# Reading the interface between a nanobody and inorganic diphosphatase

The target is inorganic diphosphatase from Acidobacteriaceae, an enzyme that splits pyrophosphate into phosphate.

Target sequence: MKSLTDPTKLKPINKKDDLLQVIIETPAGSRNKFAYDPDQGIFALKKVLPAGMVFPYDFGFLPQTIAPDGDPLDVLLLMDEPAFPGCAVHARLIGVIEGEQLDGKKKIRNDRCRCCRSQSHVR

Starting nanobody (VHH): QVQLVESGGGLVQAGGSLRLSCAASGIPFILNIMAWYRQDPGKQRALVARIDSPGSTYYDDSVKGRFTISRDNAKNTVHLQMNSLKPEDTAVYYCNAFNFIRDIEYWGQGTQVTVSS

Folding the sequences together gives this model.
């Protein structure tokens, strides 16, 4: 089952209810930043945030997508409880954060991040 | 172009107050943890306070109860209210932005705060 080891190949949308499938990289409250390492096929510790700061939301990506930097699209996920690296969460898109990075008057980068709310029926 | 522009520094007597402001442009502000650092002559920059986009804060023990960090995500500004100032608070204060998604850090040019005894 080769496809089960690559979370970037998972389906991004559940067709029945149009929910997004988000793969969690770093849970809310974590000072550690975890990210998927496609070369090793694992979630790895990338960095430690400065003292006193933690991720304010669960953070992950949307499979089968590509941002301008070549990585999947980023998702900030509003959850009742933090998930864990590699966890798949179904979520409803509730917004988009867009930003521009400029060099003088010239636009050089669009920063985009999806904001989603998890859909849990066990609460 | 990314800019963090500090203002509000100056000379004040011990026991007084100052309010520092930082205007950010060229960054997706809500994706950045904002902070104030200060630097004593001959030393490394030290964290004073941090605030994330939901408003959760962290303070160095030396300033707890005297300093308050706040942010306005609509105006892309961060403030540091400094009360009960002491001569030991004399330093250059720097606005800092850390994009926790991209791992990119930005610094302002700094503003001098001088507290006379």
């Amino acid at each position: 089952m080769k496809s089960l080891t690559d979370p970037t190949k998972l389906k991004p949308i559940n067709k029945k209810d149009d929910l997004l499938q988000v793969i969690i990289e770093t849970p809310a409250g974590s000072r550690n930043k975890f990210a998927y390492d496609p070369d090793q096929g694992i979630f790895a510790l990338k960095k430690v945030l400065p003292a006193g700061m933690v991720f304010p939301y669960d953070f992950g990506f949307l499979p089968q997508t590509i941002a301008p930097d070549g990585d999947p699209l980023d998702v900030l996920l509003l959850m009742d409880e933090p998930a864990f690296p590699g966890c798949a969460v179904h979520a409803r898109l509730i917004g988009v954060i867009e930003g521009e990075q400029l060099d003088g008057k010239k636009k050089i980068r669009n920063d985009r991040c999806r904001c989603c709310r998890s859909q849990s029926h066990v609460r | 172009q990314v800019q963090l522009v500090e203002s509000g520094g100056g000379l004040v007597q011990a026991g007084g107050s100052l309010r520092l402001s930082c205007a950010a442009s060229g960054i997706p502000f809500i994706l950045n943890i904002m902070a104030w650092y200060r630097q004593d002559p001959g030393k490394q920059r030290a964290l004073v306070a941090r605030i994330d986009s939901p408003g959760s804060t962290y303070y160095d023990d030396s300033v707890k109860g005297r300093f308050t960090i706040s942010r306005d995500n609509a105006k892309n500004t961060v403030h540091l209210q400094m009360n009960s100032l002491k001569p030991e608070d004399t330093a250059v204060y720097y606005c800092n932005a850390f994009n926790f998604i991209r791992d990119i850090e930005y610094w302002g040019q700094g503003t001098q705060v001088t507290v006379s005894s």

The target's site combines a largely nonpolar loop, L49 to Y57, with strands bearing both hydrophobic residues (F59, L76, I97) and charged ones (K33, K47, D74, R112). All structures and binding effects here are predicted by computation, not measured in a laboratory.

Numbering runs sequentially along each chain, without an antibody scheme. Each round edits the current lead, initially the starting nanobody. Target residues are marked as such, and all others are the binder's.

## Round 1: P54N+Y58R+R102P

In CDR2, P54 rests on target P56 and Y57, and Y58 on target G52. In CDR3, R102 forms salt bridges with target D74 and D111 but lies near the like-charged target R109. How do these edits change binding?

Prediction: They erode it severely, leaving no reliable pose. Lost loop packing and a proline constraining CDR3 could both contribute.

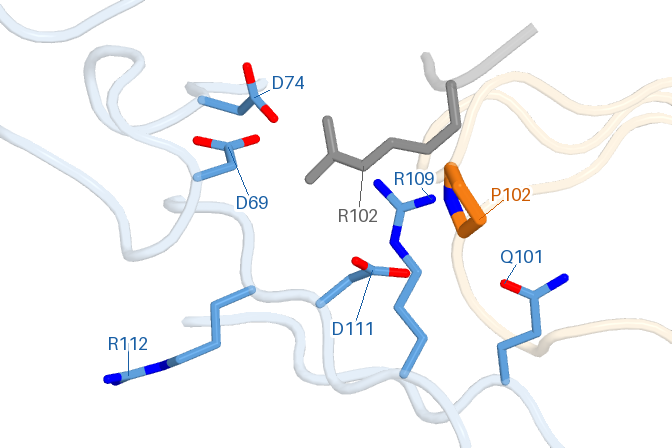
R102P near target D74, R109 and D111, with the old side chain gray, the new one orange and target residues blue. Here and below, any dashes link polar atoms that lie close in one sampled model; some don't hold up in repeat predictions, and the text doesn't count them.

## Round 2: Y58L+D103E

Y58 lies against target G52, while D103 in CDR3 pairs with target K33 and leans on target K47. Is binding up, down or flat?

Prediction: Flat, so the lead stays. L58 still covers target G52, suggesting that a ring is optional here. The longer E103 forms salt bridges with both lysines, while R50 loses contact with target M53.

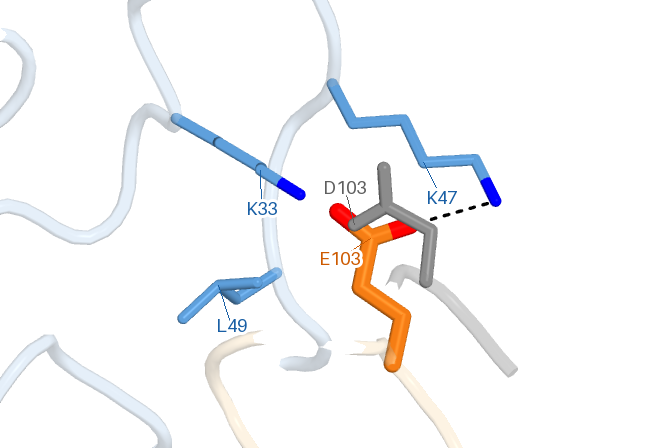
D103E beside target K33, K47 and L49.

## Round 3: F98Y+F100D

In CDR3, F98 touches target L49 and P50. F100 nestles against target F55, P56 and L76, and its backbone hydrogen-bonds to target K33. Would this variant bind more weakly or more strongly?

Prediction: Far more weakly, most likely. No dependable pose emerges. Putting a charge into a nonpolar patch is costly, which makes F100D the likelier culprit.

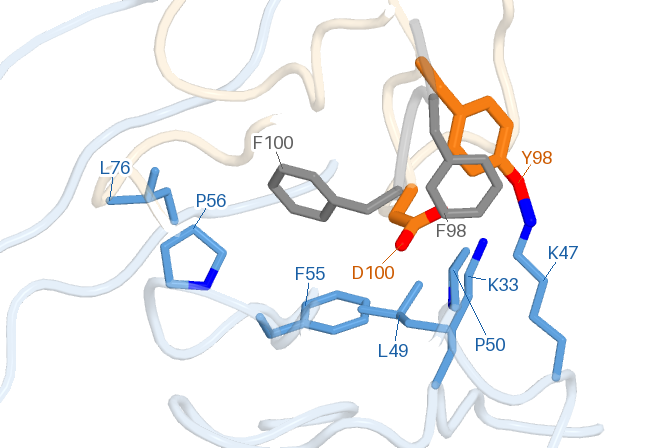
F98Y+F100D with target L49, P50, F55, P56 and L76.

## Round 4: I27N+I33D

In CDR1, I27 grazes target E100 and I33 packs against target M53. What happens to binding?

Prediction: It probably deteriorates sharply, and the binder's placement becomes uncertain. Aspartate is a poor partner for methionine, though either polar replacement might also unsettle CDR1.

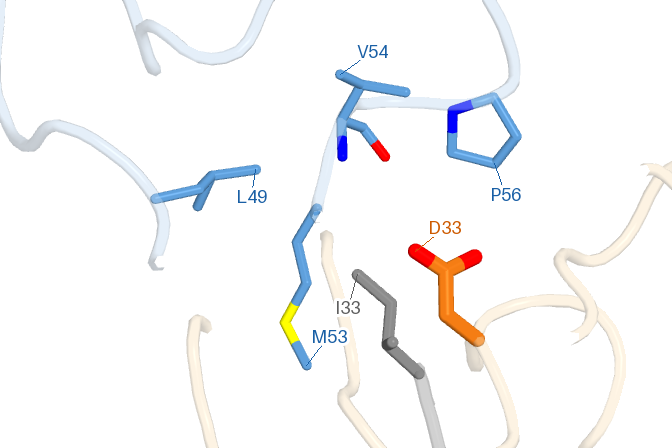
I33D near target L49 and M53.

## Round 5: I27L+I101Y

I27 only brushes target E100. I101, in CDR3, contacts target F59 and makes a backbone hydrogen bond to target K33. What is the verdict?

Prediction: Detrimental, with no trustworthy pose. Tyrosine may be too bulky beside target F59, although I27L is not cleared.

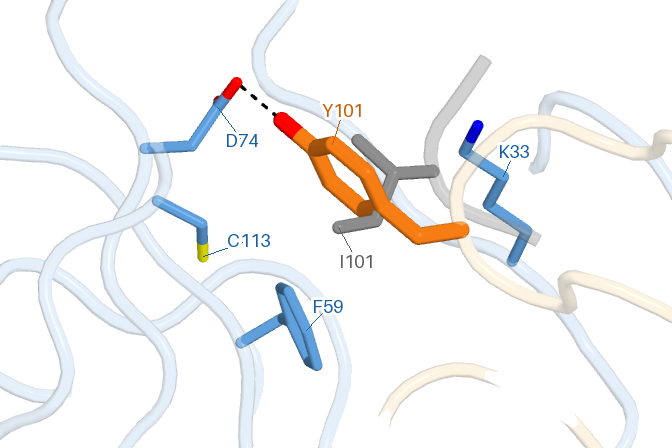
I101Y among target K33, F59, D74 and C113.

## Round 6: R102D+D103W

R102 pairs with target D74 and D111, close to target R109. D103 pairs with target K33 and touches target K47. How do these edits change binding?

Prediction: They boost it, and this variant becomes the current lead. D102 finds a salt bridge with target R112, while W103 spreads across target K33, K47, V48, L49 and F55. Lysines have long hydrocarbon stems, so covering them with a ring may be worth more than pairing with their charges.

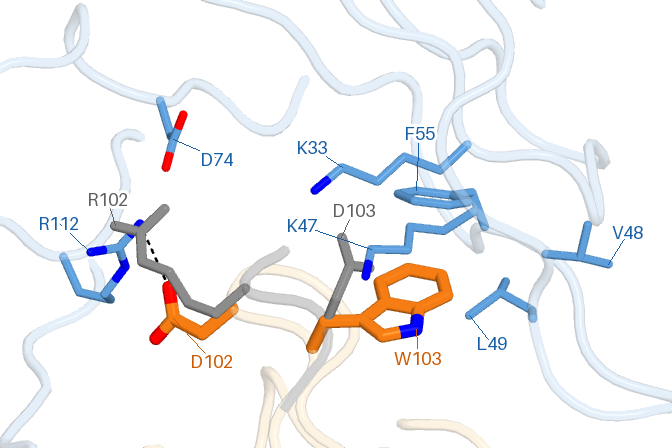
R102D+D103W with target K33, K47, F55, D74 and R112.

## Round 7: I30L+R50Q+Y58G

I30 in CDR1 sits on target I97. In CDR2, R50 lies along target M53 and Y58 covers target G52. Is binding up, down or flat?

Prediction: Far down, without a convincing pose. Shortening one CDR2 side chain and removing another plausibly strips support from the target loop.

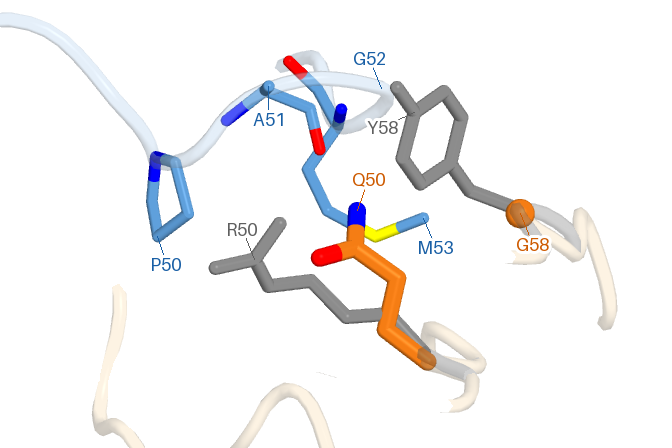
R50Q+Y58G near target P50 to M53, with the variant laid onto the earlier design's pose.

## Round 8: F98W+Y106F

F98 rests on target L49 and P50, while Y106 in CDR3 has no consistent contact in the current lead. Would binding be weaker or stronger?

Prediction: Weaker, most likely. W98 only skims target K47 and L49, and F106 skims target Q101. F100 also loses target F55, and W103 loses target K47 and V48, suggesting that the larger ring displaces its neighbours.

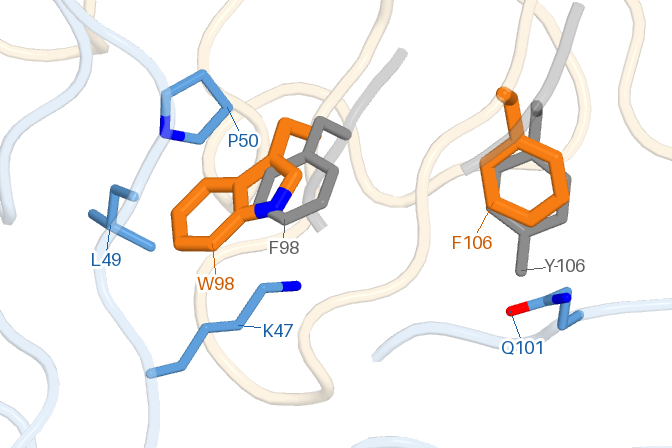
F98W+Y106F with target K47, L49, P50 and Q101.

## Round 9: G26R+I33S+D52Y

G26 in CDR1 makes no lasting contact, I33 touches target M53, and D52 in CDR2 grazes target P56. What happens to binding?

Prediction: It probably falls steeply, and no pose is credible. As in round 4, a polar residue at 33 may leave target M53 poorly covered, but neither round isolates that edit.

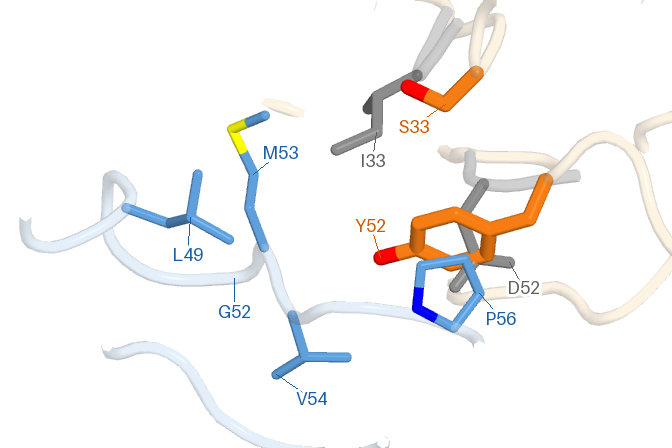
I33S+D52Y near target M53, V54 and P56.

## Round 10: D102N+W103D

D102 pairs with target R112, and W103 covers target K33, K47, V48, L49 and F55. What is the verdict?

Prediction: Detrimental. N102 makes only glancing contacts. D103 restores the salt bridge to target K33 and still touches target K47, but this apparently cannot replace the ring's broad packing and the lost bridge at 102.

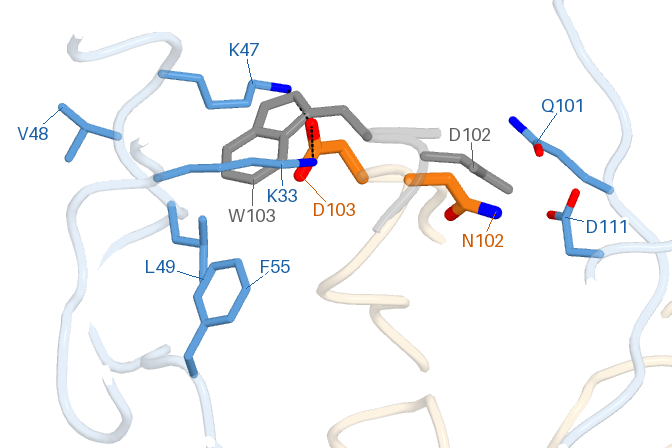
D102N+W103D with target K33, K47, L49, F55 and D111.

## Round 11: I30V+D102Q

I30 contacts target I97, and D102 holds its salt bridge to target R112. How do these edits change binding?

Prediction: They leave it about as is, and the lead stays. V30 still reaches target I97, while Q102 has no stable partner. The salt bridge thus looks dispensable, pointing to position 103 as the larger factor in rounds 6 and 10.

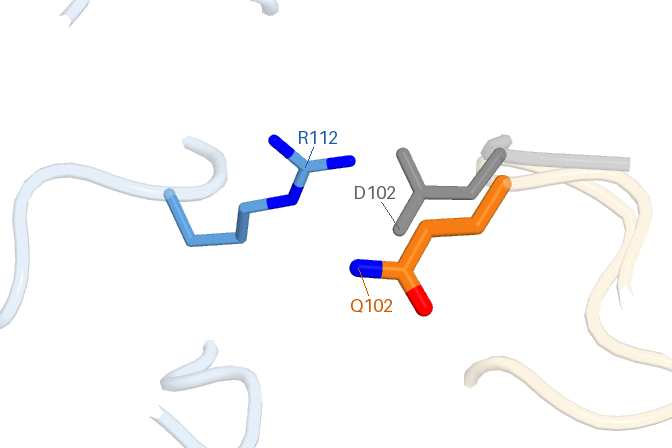
D102Q near target R112.

## Round 12: W103F+I104T

W103 lies across target K33, K47, V48, L49 and F55. Its CDR3 neighbour I104 has no regular contact. Is binding up, down or flat?

Prediction: Up, making this the current lead. F103 keeps all those partners except target F55, T104 stays uninvolved, and F98 loses target L49. The smaller ring may fit more comfortably, but the contacts do not explain the gain.

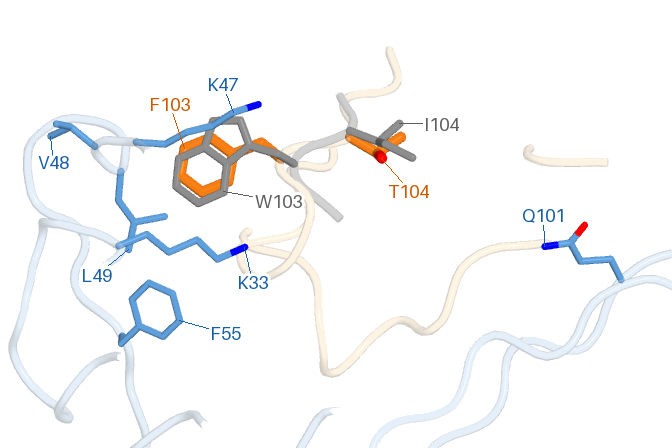
W103F+I104T with target K33, K47, V48, L49 and F55.

## Round 13: D52N+S53N

In CDR2, D52 lightly touches target M53, V54 and P56, and S53 brushes target P56 and Y57. Would binding be weaker or stronger?

Prediction: Much weaker, most likely. N52 settles against target M53, and N53 just reaches target Y57. These small shifts do not account for so large a drop.

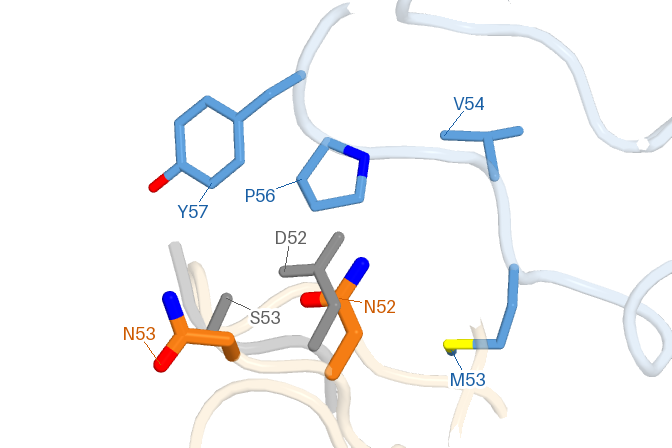
D52N+S53N beside target M53, V54, P56 and Y57.

## Round 14: D52N+S56R+T104I

D52 skims target M53, V54 and P56. S56, also in CDR2, grazes target M53, and T104 has no steady partner. What happens to binding?

Prediction: It probably improves, and these edits are carried into the current lead. N52 packs against target M53, and the restored I104 remains uninvolved. R56 lies on target V54 and hydrogen-bonds to the backbone of target G52, a reach that plausibly suits this loop. Since D52N appears here too, suspicion for round 13 shifts toward S53N.

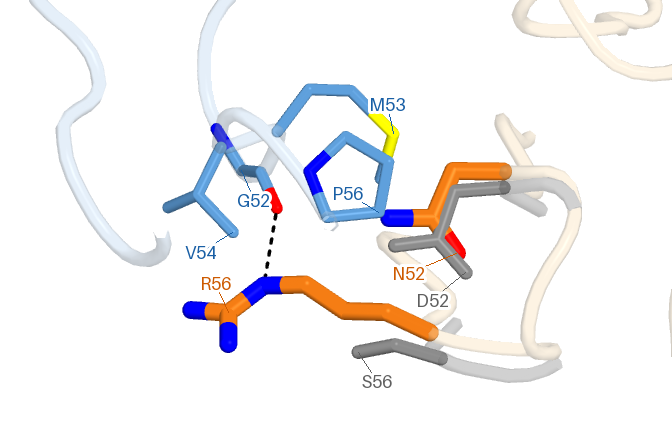
D52N+S56R with target G52, M53, V54 and P56.

## Round 15: R50H+F103Y

R50 lies along target P50 and M53 and hydrogen-bonds to the backbone of target A51. F103 covers target K33, K47, V48 and L49. What is the verdict?

Prediction: Highly detrimental, with no settled pose. Histidine lacks arginine's reach, and tyrosine's hydroxyl may be hard to accommodate. Either could be responsible.

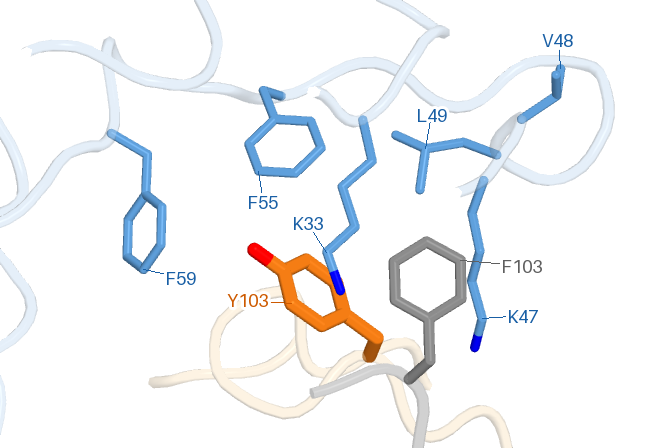
F103Y among target K33, K47, V48 and L49.

## Round 16: L31Y+I101V

L31 in CDR1 rests on target I97. I101 touches target F59 and C113, with its backbone bonded to target K33. How do these edits change binding?

Prediction: They erode it greatly. Y31 shifts to target L76 and C113, while V101 loses target C113 but keeps its other contacts. The tyrosine may intrude on space that isoleucine fills better.

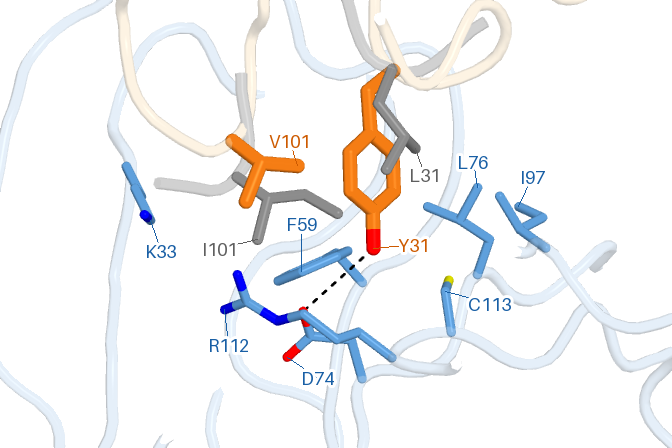
L31Y+I101V with target F59, L76, I97 and C113.

## Round 17: R50K+Y58W

R50 contacts target P50, M53 and the A51 backbone, while Y58 covers target A51 and G52. Is binding up, down or flat?

Prediction: Far down. K50 hydrogen-bonds to the backbone of target A51 and G52, but W58 makes no lasting contact. F98 regains target L49, yet R56 loses its hold on the loop and I101 loses target C113. The CDR2 side chains seem to depend on one another's positions.

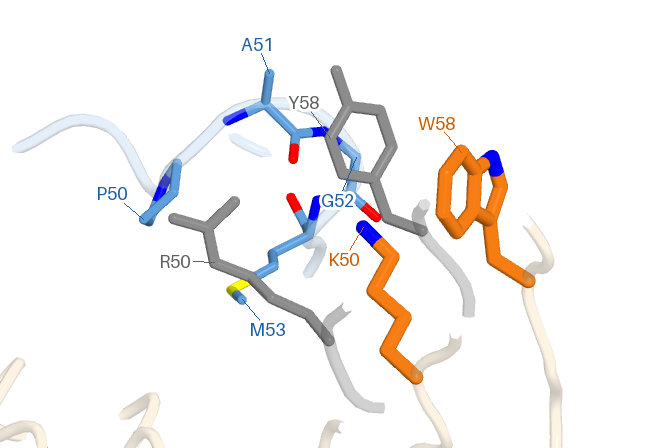
R50K+Y58W beside target P50, A51, G52 and M53.

## Round 18: I30F+F98L+F100I

I30 touches target I97, F98 touches target P50, and F100 sits against target F55, P56 and L76. Would binding be weaker or stronger?

Prediction: Probably neither, so the lead stays. F30 moves to target Y57 and L76, L98 keeps target P50, and I100 meets target L49, F55 and F59. L31 gains target F59 and I33 gains target P50, while I101 loses target C113. Nonpolar side chains appear able to share out this surface in different ways.

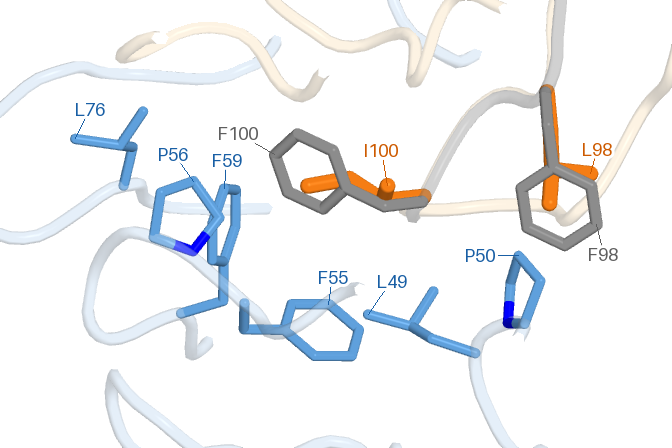
F98L+F100I with target L49, P50, F55, P56, F59 and L76.

## The best design and what the target wants

The best design comes from round 14. It differs from the start by D52N+S56R+R102D+D103F and is predicted to bind far better, with a confidently modelled interface.

Final sequence: QVQLVESGGGLVQAGGSLRLSCAASGIPFILNIMAWYRQDPGKQRALVARINSPGRTYYDDSVKGRFTISRDNAKNTVHLQMNSLKPEDTAVYYCNAFNFIDFIEYWGQGTQVTVSS

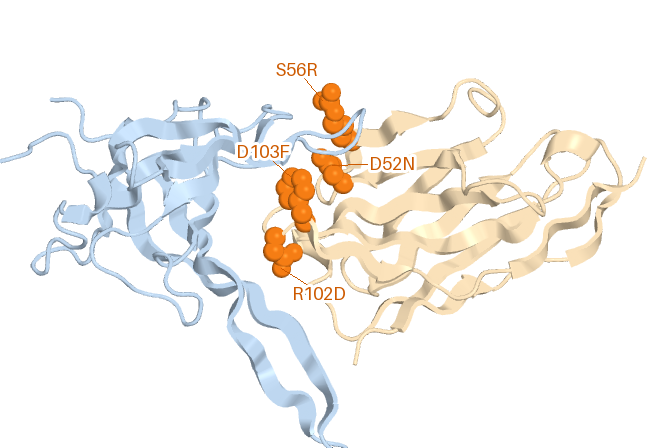
The whole final complex, with the target pale blue, the binder pale orange and side chains that differ from the start as orange spheres.

In CDR3, the predictions favor an aromatic ring at 103, best seen with phenylalanine, over the target's K33 and K47 stems. They favor nonpolar residues at 98 and 100, and isoleucine at 101 against target F59 and C113. Position 102 accepts aspartate or glutamine.

In CDR2, they favor R50 and R56, whose long side chains pack along the target loop and hydrogen-bond to its backbone, with N52 and tyrosine or leucine at 58 alongside. In CDR1, they favor a hydrophobic residue at 30, L31 on target I97, and I33 on target M53.

The predictions argue against polar residues at 33, charge at 100, replacing R50 or S53, and extra bulk at 31, 58, 98 or 101. Because every edit comes with others, these warnings rest on combinations and remain inferences for any single position.